# Designing a minibinder for a DUF3427 domain-containing protein

The target is a DUF3427 domain-containing protein from Micrococcaceae.

Target sequence: MVNGVVPFDPTNTTALLVTLEKSEKHFSPATMYKDYAISTDEFAWDSQSATTPESPTGQLFQHHEERGRRIVLFARQHRENALGPEPYMCLGTVKYISHEGSKPMHIRWSLDRPMPASMFQIAKIAS

Starting binder sequence: MEEKIVMPVLVDNIRFEIVKDPDGTYKLKSGDNTVYVVKSDKNKTEEEVAAAALYFILKELLEEE

Here is the predicted structure of the unmutated complex.
């Protein structure tokens, strides 16, 4: 629901809607670092918990480029603030690099356009 | 009744809003201007409608080449 993988088949596009901080969920080490920026042009992202590499969705992620499927990343820090829903920032199209694991898949995406520095500071893991 | 903001979005520091009117029509707005009207579809969630509207924002950016 909140972690949206939203297909839009008429334009052969899938939107990834990411909320970086999960304010309503129990906080744990595994969920703390599940979606984050590796660099300004590389993003680590976990699929929905039912997705396997062999599933239709998992196969689509791995092979989206050769199938002509656009994947577009939208990210925000929080779901909402005192003023209402927090805006998603459009980070543009991404391309699959690799994955590890299953249920969920831990996917690395390459951004076609570097994310703005302000979003990178929000999305990176503090070192 | 008043329109409801479903999803605000930032593209290159420009704020767009996907709003739902009382009559069920979805609009993509930039300030006071309606940029695109998203047709309502009983079989789609609000997120699916929002994704369609966001694609038009991305398409505009890509067509600038």
């Amino acid at each position: 629901m909140v972690n949206g993988v939203v297909p839009f088949d008429p334009t052969n596009t899938t939107a990834l809607l990411v909320t970086l901080e999960k304010s309503e969920k129990h906080f744990s080490p595994a969920t703390m670092y599940k979606d984050y920026a590796i660099s300004t042009d590389e993003f680590a992202w976990d699929s929905q918990s039912a997705t396997t590499p062999e599933s239709p969705t998992g196969q689509l992620f791995q092979h989206h480029e050769e199938r002509g499927r656009r994947i577009v990343l939208f990210a925000r820090q929080h779901r909402e603030n005192a003023l209402g829903p927090e805006p998603y920032m459009c980070l543009g199209t991404v391309k699959y690099i690799s994955h590890e694991g299953s249920k969920p898949m831990h996917i690395r995406w390459s951004l076609d356009r570097p994310m703005p520095a302000s979003m990178f500071q929000i999305a990176k893991i503090a070192s | 009744m008043e329109e409801k903001i479903v999803m605000p979005v930032l593209v290159d520091n420009i704020r767009f809003e996907i709003v739902k009117d009382p009559d069920g029509t979805y609009k993509l707005k930039s300030g006071d201007n309606t940029v695109y009207v998203v047709k309502s579809d009983k079989n789609k969630t609000e997120e699916e409608v929002a994704a369609a509207a966001l694609y038009f924002i991305l398409k505009e950016l890509l067509e600038e080449e």

Every structure and outcome described here is predicted, and none comes from a binding measurement.

## The first strand and the helix

The first variant changes methionine 7 to threonine in the binder's first strand and aspartate 12 to glutamate in the following loop. It is expected to be a weaker binder, so the starting design remains the parent sequence. In the parent, Met7 rests against target Tyr88 and Asp12 forms a salt bridge with target Arg113. The variant cannot be placed reliably on the target, and either change could be responsible.

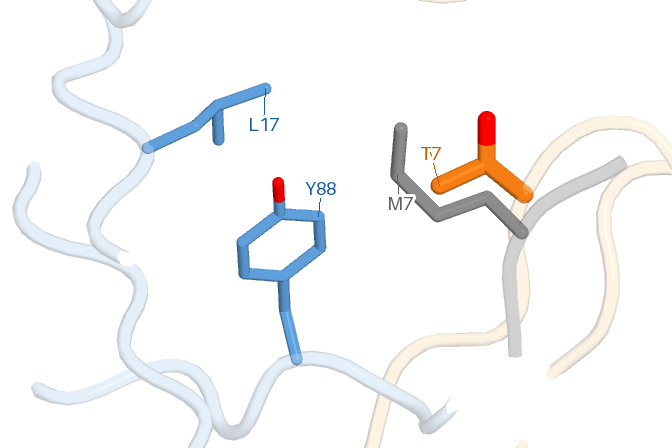
Methionine 7 to threonine, with the old side chain in gray, the new one in orange, and target Leu17 and Tyr88 in blue. Dashes in these pictures mark polar contacts in a single prediction; the text counts only contacts that most of the models share.

In the helix, glutamate 46 to aspartate and leucine 58 to valine give what is expected to be a much stronger binder, which becomes the parent sequence. Position 46 has no stable target contact in either form. Leu58 lies against target Val72, whereas the shorter Val58 meets target Thr13 and Phe74, and the binder shifts its position. Its Leu54 trades target Phe74 for Leu17, Ala52 leaves target Phe8, Pro8 reaches target Glu86, and Glu47 gains a salt bridge with target Arg79. A smaller side chain at 58 may let the helix settle better, though the two changes are not tested separately.

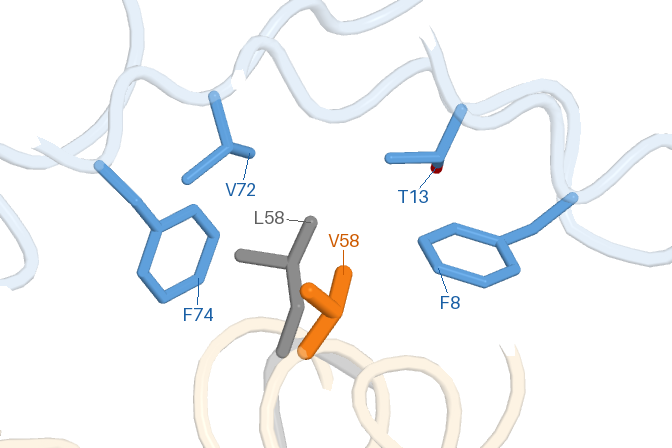
Leucine 58 to valine near target Phe8, Thr13, Val72 and Phe74, with the old binder overlaid on the new pose.

Changing threonine 45 to isoleucine, in a loop, and glutamate 47 to lysine, in the helix, is expected to make a weaker binder. The parent sequence stays. Neither residue at 45 engages the target, while Lys47 loses the salt bridge to target Arg79 and only grazes target Val6. Reversing the charge of an arginine's partner is a plausible cost. Packing also rearranges, with binder Val58 returning from target Phe74 to Val72.

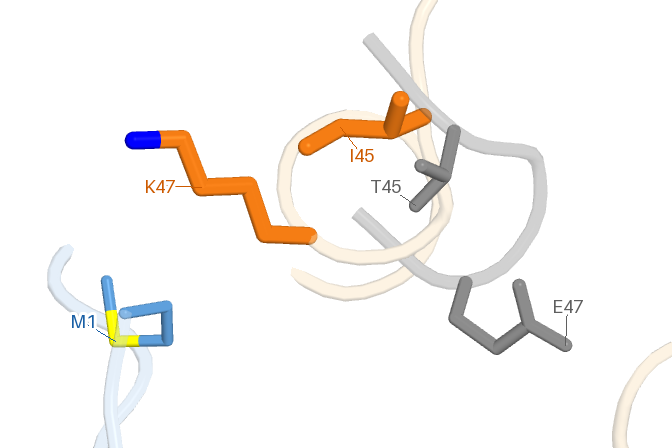
Glutamate 47 to lysine and threonine 45 to isoleucine, with target Met1 and the old binder overlaid on the new pose.

Two helix changes, glutamate 48 to glutamine and tyrosine 55 to glutamate, are expected to yield a weaker binder and are not kept. Gln48 sits more firmly against target Met1 than Glu48 does. Glu55 preserves the tyrosine's packing with target Phe8 and Thr11 and adds a hydrogen bond to Thr11. Binder Glu63 gains a salt bridge to target Arg70, but Glu47 loses its bridge to target Arg79, which may outweigh the gains.

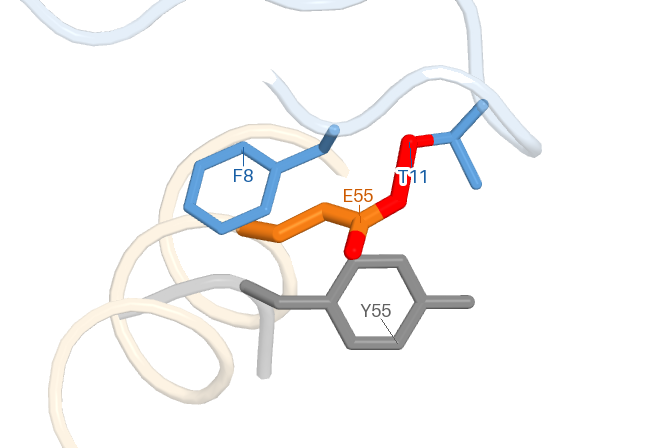
Tyrosine 55 to glutamate beside target Phe8 and Thr11.

With methionine 7 to phenylalanine and aspartate 12 to glutamate, the variant is expected to be a much weaker binder, and the parent sequence stands. The parent's Met7 lies against target Leu17 and Tyr88, and its Asp12 pairs with target Arg113, but no dependable arrangement emerges for the variant. Both variants containing Glu12 share this problem, so the longer acid may fit poorly. Both also remove the flexible methionine, an equally possible cause.

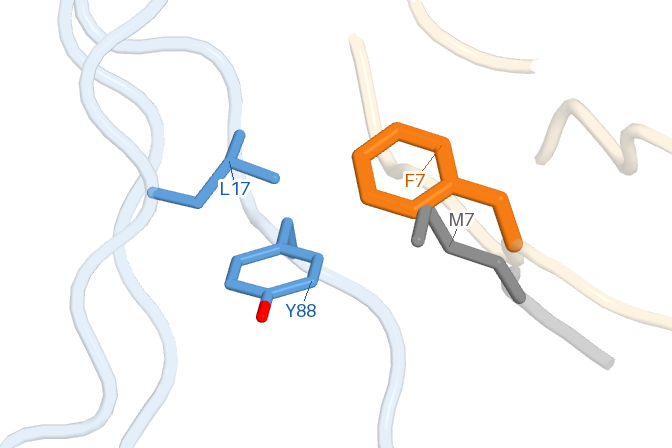
Methionine 7 to phenylalanine beside target Leu17 and Tyr88.

## The helix face and the chain ends

The next variant combines alanine 51 to glutamate with tyrosine 55 to glutamate. It is expected to be a stronger binder and becomes the parent sequence. Glu51 keeps alanine's contact with target Val6 and extends to Leu17, a reminder that glutamate's methylene groups can pack against nonpolar residues. Glu55 again retains target Phe8 and Thr11 while adding a hydrogen bond to Thr11, which binder Lys59 now touches too. Since Glu55 also occurs in a variant predicted to be weaker, the accompanying change appears to matter.

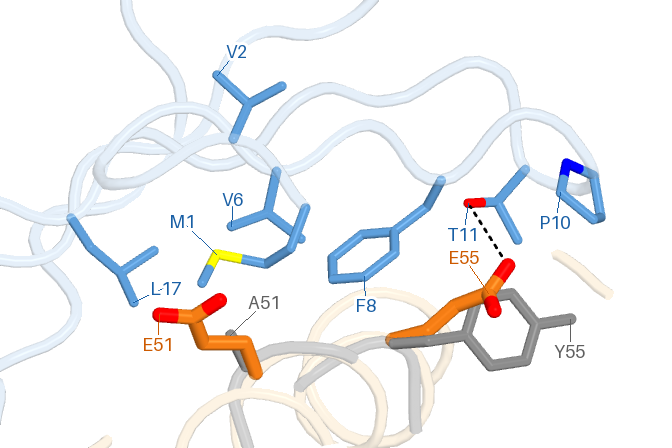
Alanine 51 to glutamate and tyrosine 55 to glutamate, with target residues including Val6, Phe8, Thr11 and Leu17.

Glutamate 48 to tyrosine comes with glutamate 65 to aspartate at the binder's C terminus. A much weaker binder is expected, and both are dropped. Tyr48 loses the glutamate's light touch on target Met1, while position 65 has no lasting contact either way. Elsewhere, binder Leu54 gains target Phe74, but Glu55 loses its packing and hydrogen bond with target Thr11. The cost may therefore be indirect, arising from how the helix sits.

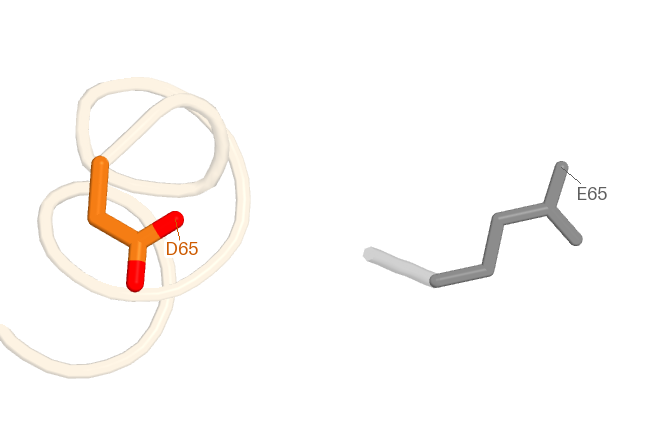
Glutamate 65 to aspartate, with the old binder overlaid on the new pose and no target residue close enough to draw.

The helix changes glutamate 47 to aspartate and glutamate 55 to isoleucine are expected to give a weaker binder, leaving the parent sequence in place. Asp47 keeps the charge but is shorter, and the salt bridge with target Arg79 fades to a marginal contact. Ile55 still meets target Phe8 and Thr11, but its side chain cannot form a hydrogen bond. Binder Val58 and Lys59 also lose target Thr13 and Thr11, respectively. Either missing polar interaction could contribute.

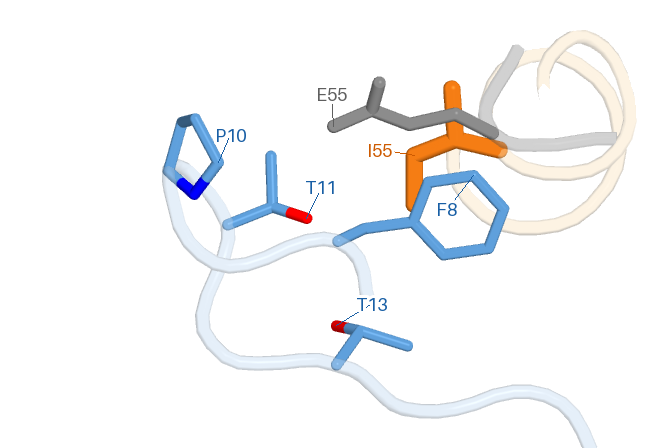
Glutamate 55 to isoleucine among target Phe8, Pro10, Thr11 and Thr13.

At the binder's ends, glutamate 3 to aspartate and glutamate 65 to glutamine are expected to produce a stronger binder, and both are carried forward. Position 3 makes no persistent contact before or after, and Gln65 gains only a glancing one with target Thr93. The contacts do not explain this improvement.

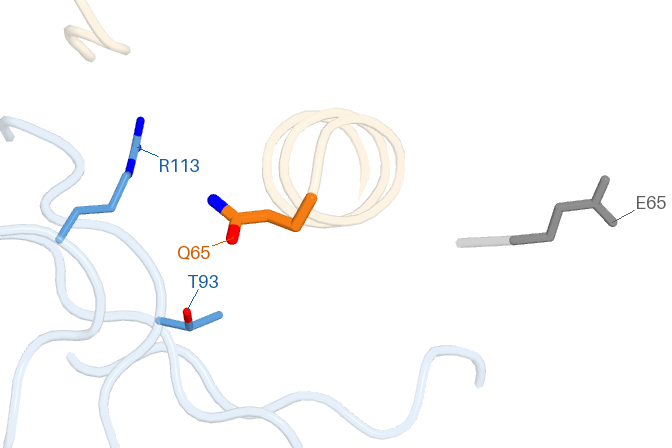
Glutamate 65 to glutamine near target Thr93 and Arg113, with the old binder overlaid on the new pose.

## The strand pairing and its surroundings

A variant carrying proline 8 to alanine in the first strand and glutamate 55 to aspartate in the helix is expected to be a weaker binder and is set aside. Pro8 lies along target Pro85, Glu86 and Pro87. Ala8 reaches only Pro87, although its backbone hydrogen bond to target Tyr88 survives. Asp55 keeps target Phe8 and the hydrogen bond to Thr11, but no longer packs against that threonine. Binder Leu10 also loses target Met89. With these hydrogen bonds intact, reduced packing is the likely cost.

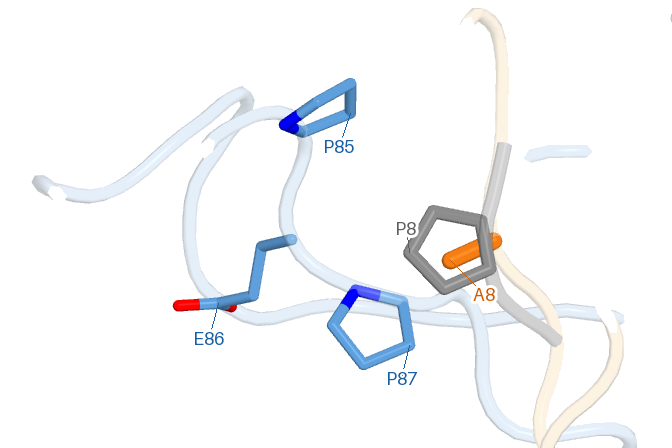
Proline 8 to alanine beside target Pro85, Glu86 and Pro87.

Next come isoleucine 5 to valine in the first strand, threonine 34 to valine in the fourth, and valine 49 to leucine in the helix. This variant is expected to be a stronger binder and takes over as the parent sequence. Position 5 just brushes target Pro85 in both forms, and positions 34 and 49 remain without stable target contacts. Elsewhere, binder Met7 gains target Met1, Glu51 exchanges target Leu17 for Phe8, and target Arg70 loses binder Leu62 but forms a hydrogen bond with the backbone of binder Val58. The changes may act through the binder's own packing, and none can be credited alone.

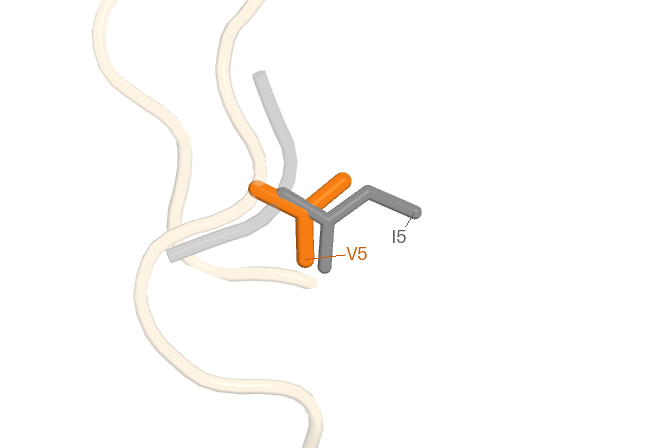
Isoleucine 5 to valine, with no target residue close enough to draw.

Leucine 10 to valine in the first strand and arginine 15 to glutamine in the second are expected to leave binding about the same, so the parent sequence is retained. Val10 gives up leucine's packing against target Pro87 and Met89 but keeps the backbone hydrogen bonds to target Tyr88 and Cys90. Either residue at 15 only skims target Pro87. Valine suits β-strands, which may help preserve the pairing.

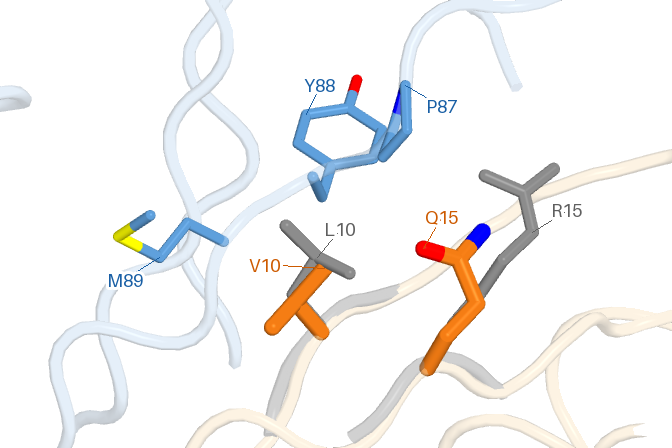
Leucine 10 to valine and arginine 15 to glutamine, with target Pro87, Tyr88 and Met89.

When leucine 10 to valine accompanies valine 35 to lysine in the fourth strand and alanine 50 to threonine in the helix, a comparable binder is expected. The parent sequence is unchanged. Val10 again keeps the backbone bonds without leucine's packing, and position 35 stays out of steady contact. Position 50 swaps a faint contact with target Met1 for one with Val2, and binder Met7 loses target Met1, at no apparent net cost.

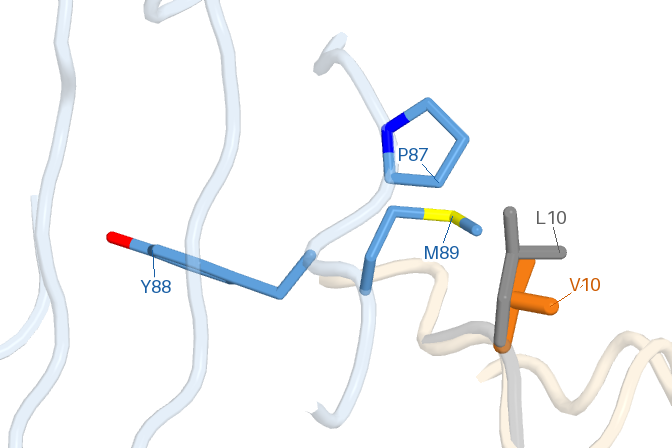
Leucine 10 to valine beside target Pro87, Tyr88 and Met89.

Another variant changes valine 5 to alanine, leucine 10 to phenylalanine and glutamate 55 to valine. It is expected to be a much weaker binder and is discarded. In the parent, Val5 grazes target Pro85, Leu10 pairs with the target strand, and Glu55 hydrogen bonds to target Thr11. The variant has no trustworthy bound model, so explanations are tentative: the aromatic ring may crowd the pairing, and valine's side chain cannot replace the glutamate's hydrogen bond.

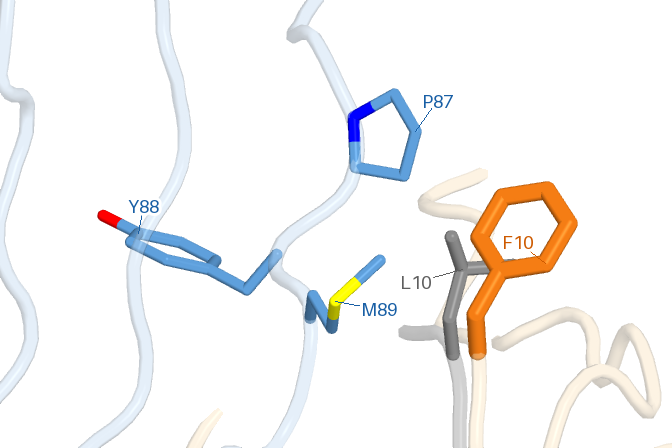
Leucine 10 to phenylalanine beside target Pro87, Tyr88 and Met89.

Changing the binder's methionine 1 to serine and leucine 10 to valine is expected to give a similarly strong binder, and neither change is adopted. The N-terminal residue has no regular target partner in either form. Val10 once more loses target Pro87 and Met89 while keeping its backbone bonds, suggesting that the pairing matters more here than side-chain packing.

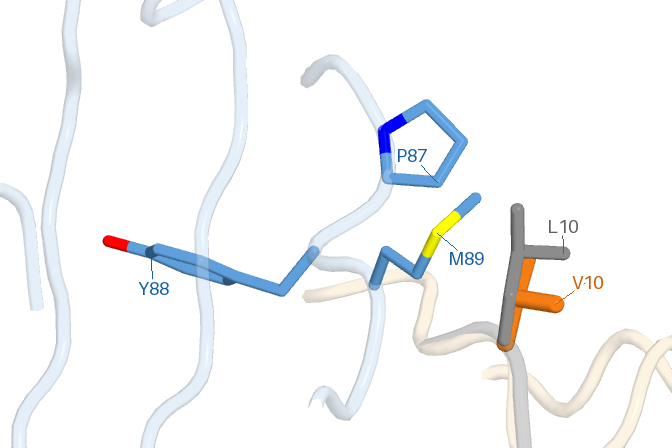
Leucine 10 to valine, shown with target Pro87, Tyr88 and Met89.

For leucine 10 to isoleucine with tyrosine 36 to histidine, expected binding is essentially unchanged, and the parent sequence stays. Ile10 loses target Met89 but retains target Pro87 and the backbone bonds to Tyr88 and Cys90. Position 36, in the fourth strand, has no consistent target contact either way. Like valine, isoleucine is β-branched and seems to be tolerated at position 10.

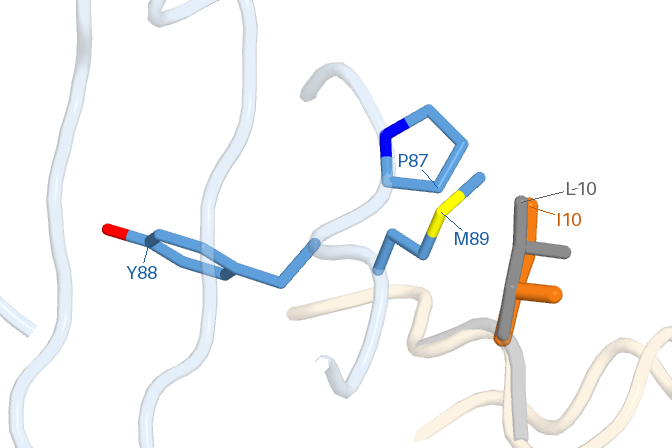
Leucine 10 to isoleucine beside target Pro87, Tyr88 and Met89.

## The whole interface

The best design overall is the current parent sequence, which is expected to be a much stronger binder than the starting design. Its new residues are Asp3, Val5, Val34, Asp46, Leu49, Glu51, Glu55, Val58 and Gln65.

Final binder sequence: MEDKVVMPVLVDNIRFEIVKDPDGTYKLKSGDNVVYVVKSDKNKTDEELAEAALEFIVKELLEEQ

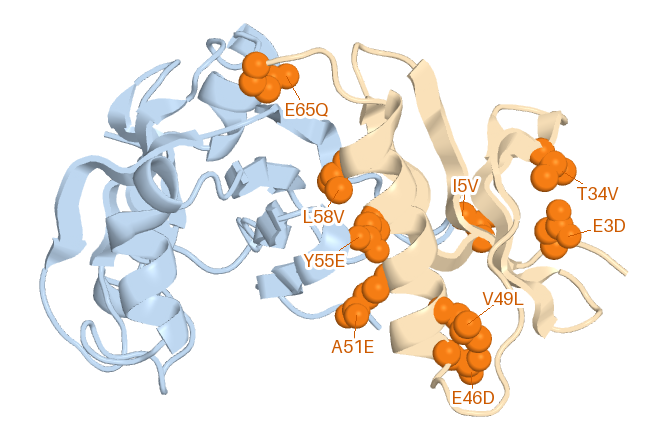
The final complex, with the target in pale blue, the binder in pale orange, and side chains that differ from the start as orange spheres.

The predictions favor a binder strand whose backbone pairs with target Tyr88 and Cys90 through positions 8 and 10. Its side chains are nonpolar: Met7 against target Met1 and Tyr88, Pro8 along target residues 85 to 87, and Val9 against target Phe74. Position 10 accepts leucine, valine or isoleucine. Just beyond it, Asp12 supplies a negative charge for target Arg113.

On the helix, they favor hydrophobic Leu54 and compact Val58 against target Phe8 and Phe74. Glutamates at 51 and 55 are long enough to pack against target Phe8, and Glu55 also hydrogen bonds to target Thr11. Binder Lys59 adds packing against that threonine, and Leu62 covers target Val72 and Cys90. Glu47 seems worth keeping, although its salt bridge to target Arg79 is not among the final model's main contacts.

The predictions disfavor variants that replace Met7 and Asp12 together, put alanine at 8 or phenylalanine at 10, shorten Glu47 or reverse its charge, put glutamine or tyrosine at 48, or exchange Glu55 for a shorter acid or an aliphatic residue. Each of these changes comes alongside others, so the warnings apply most firmly to the combinations tried.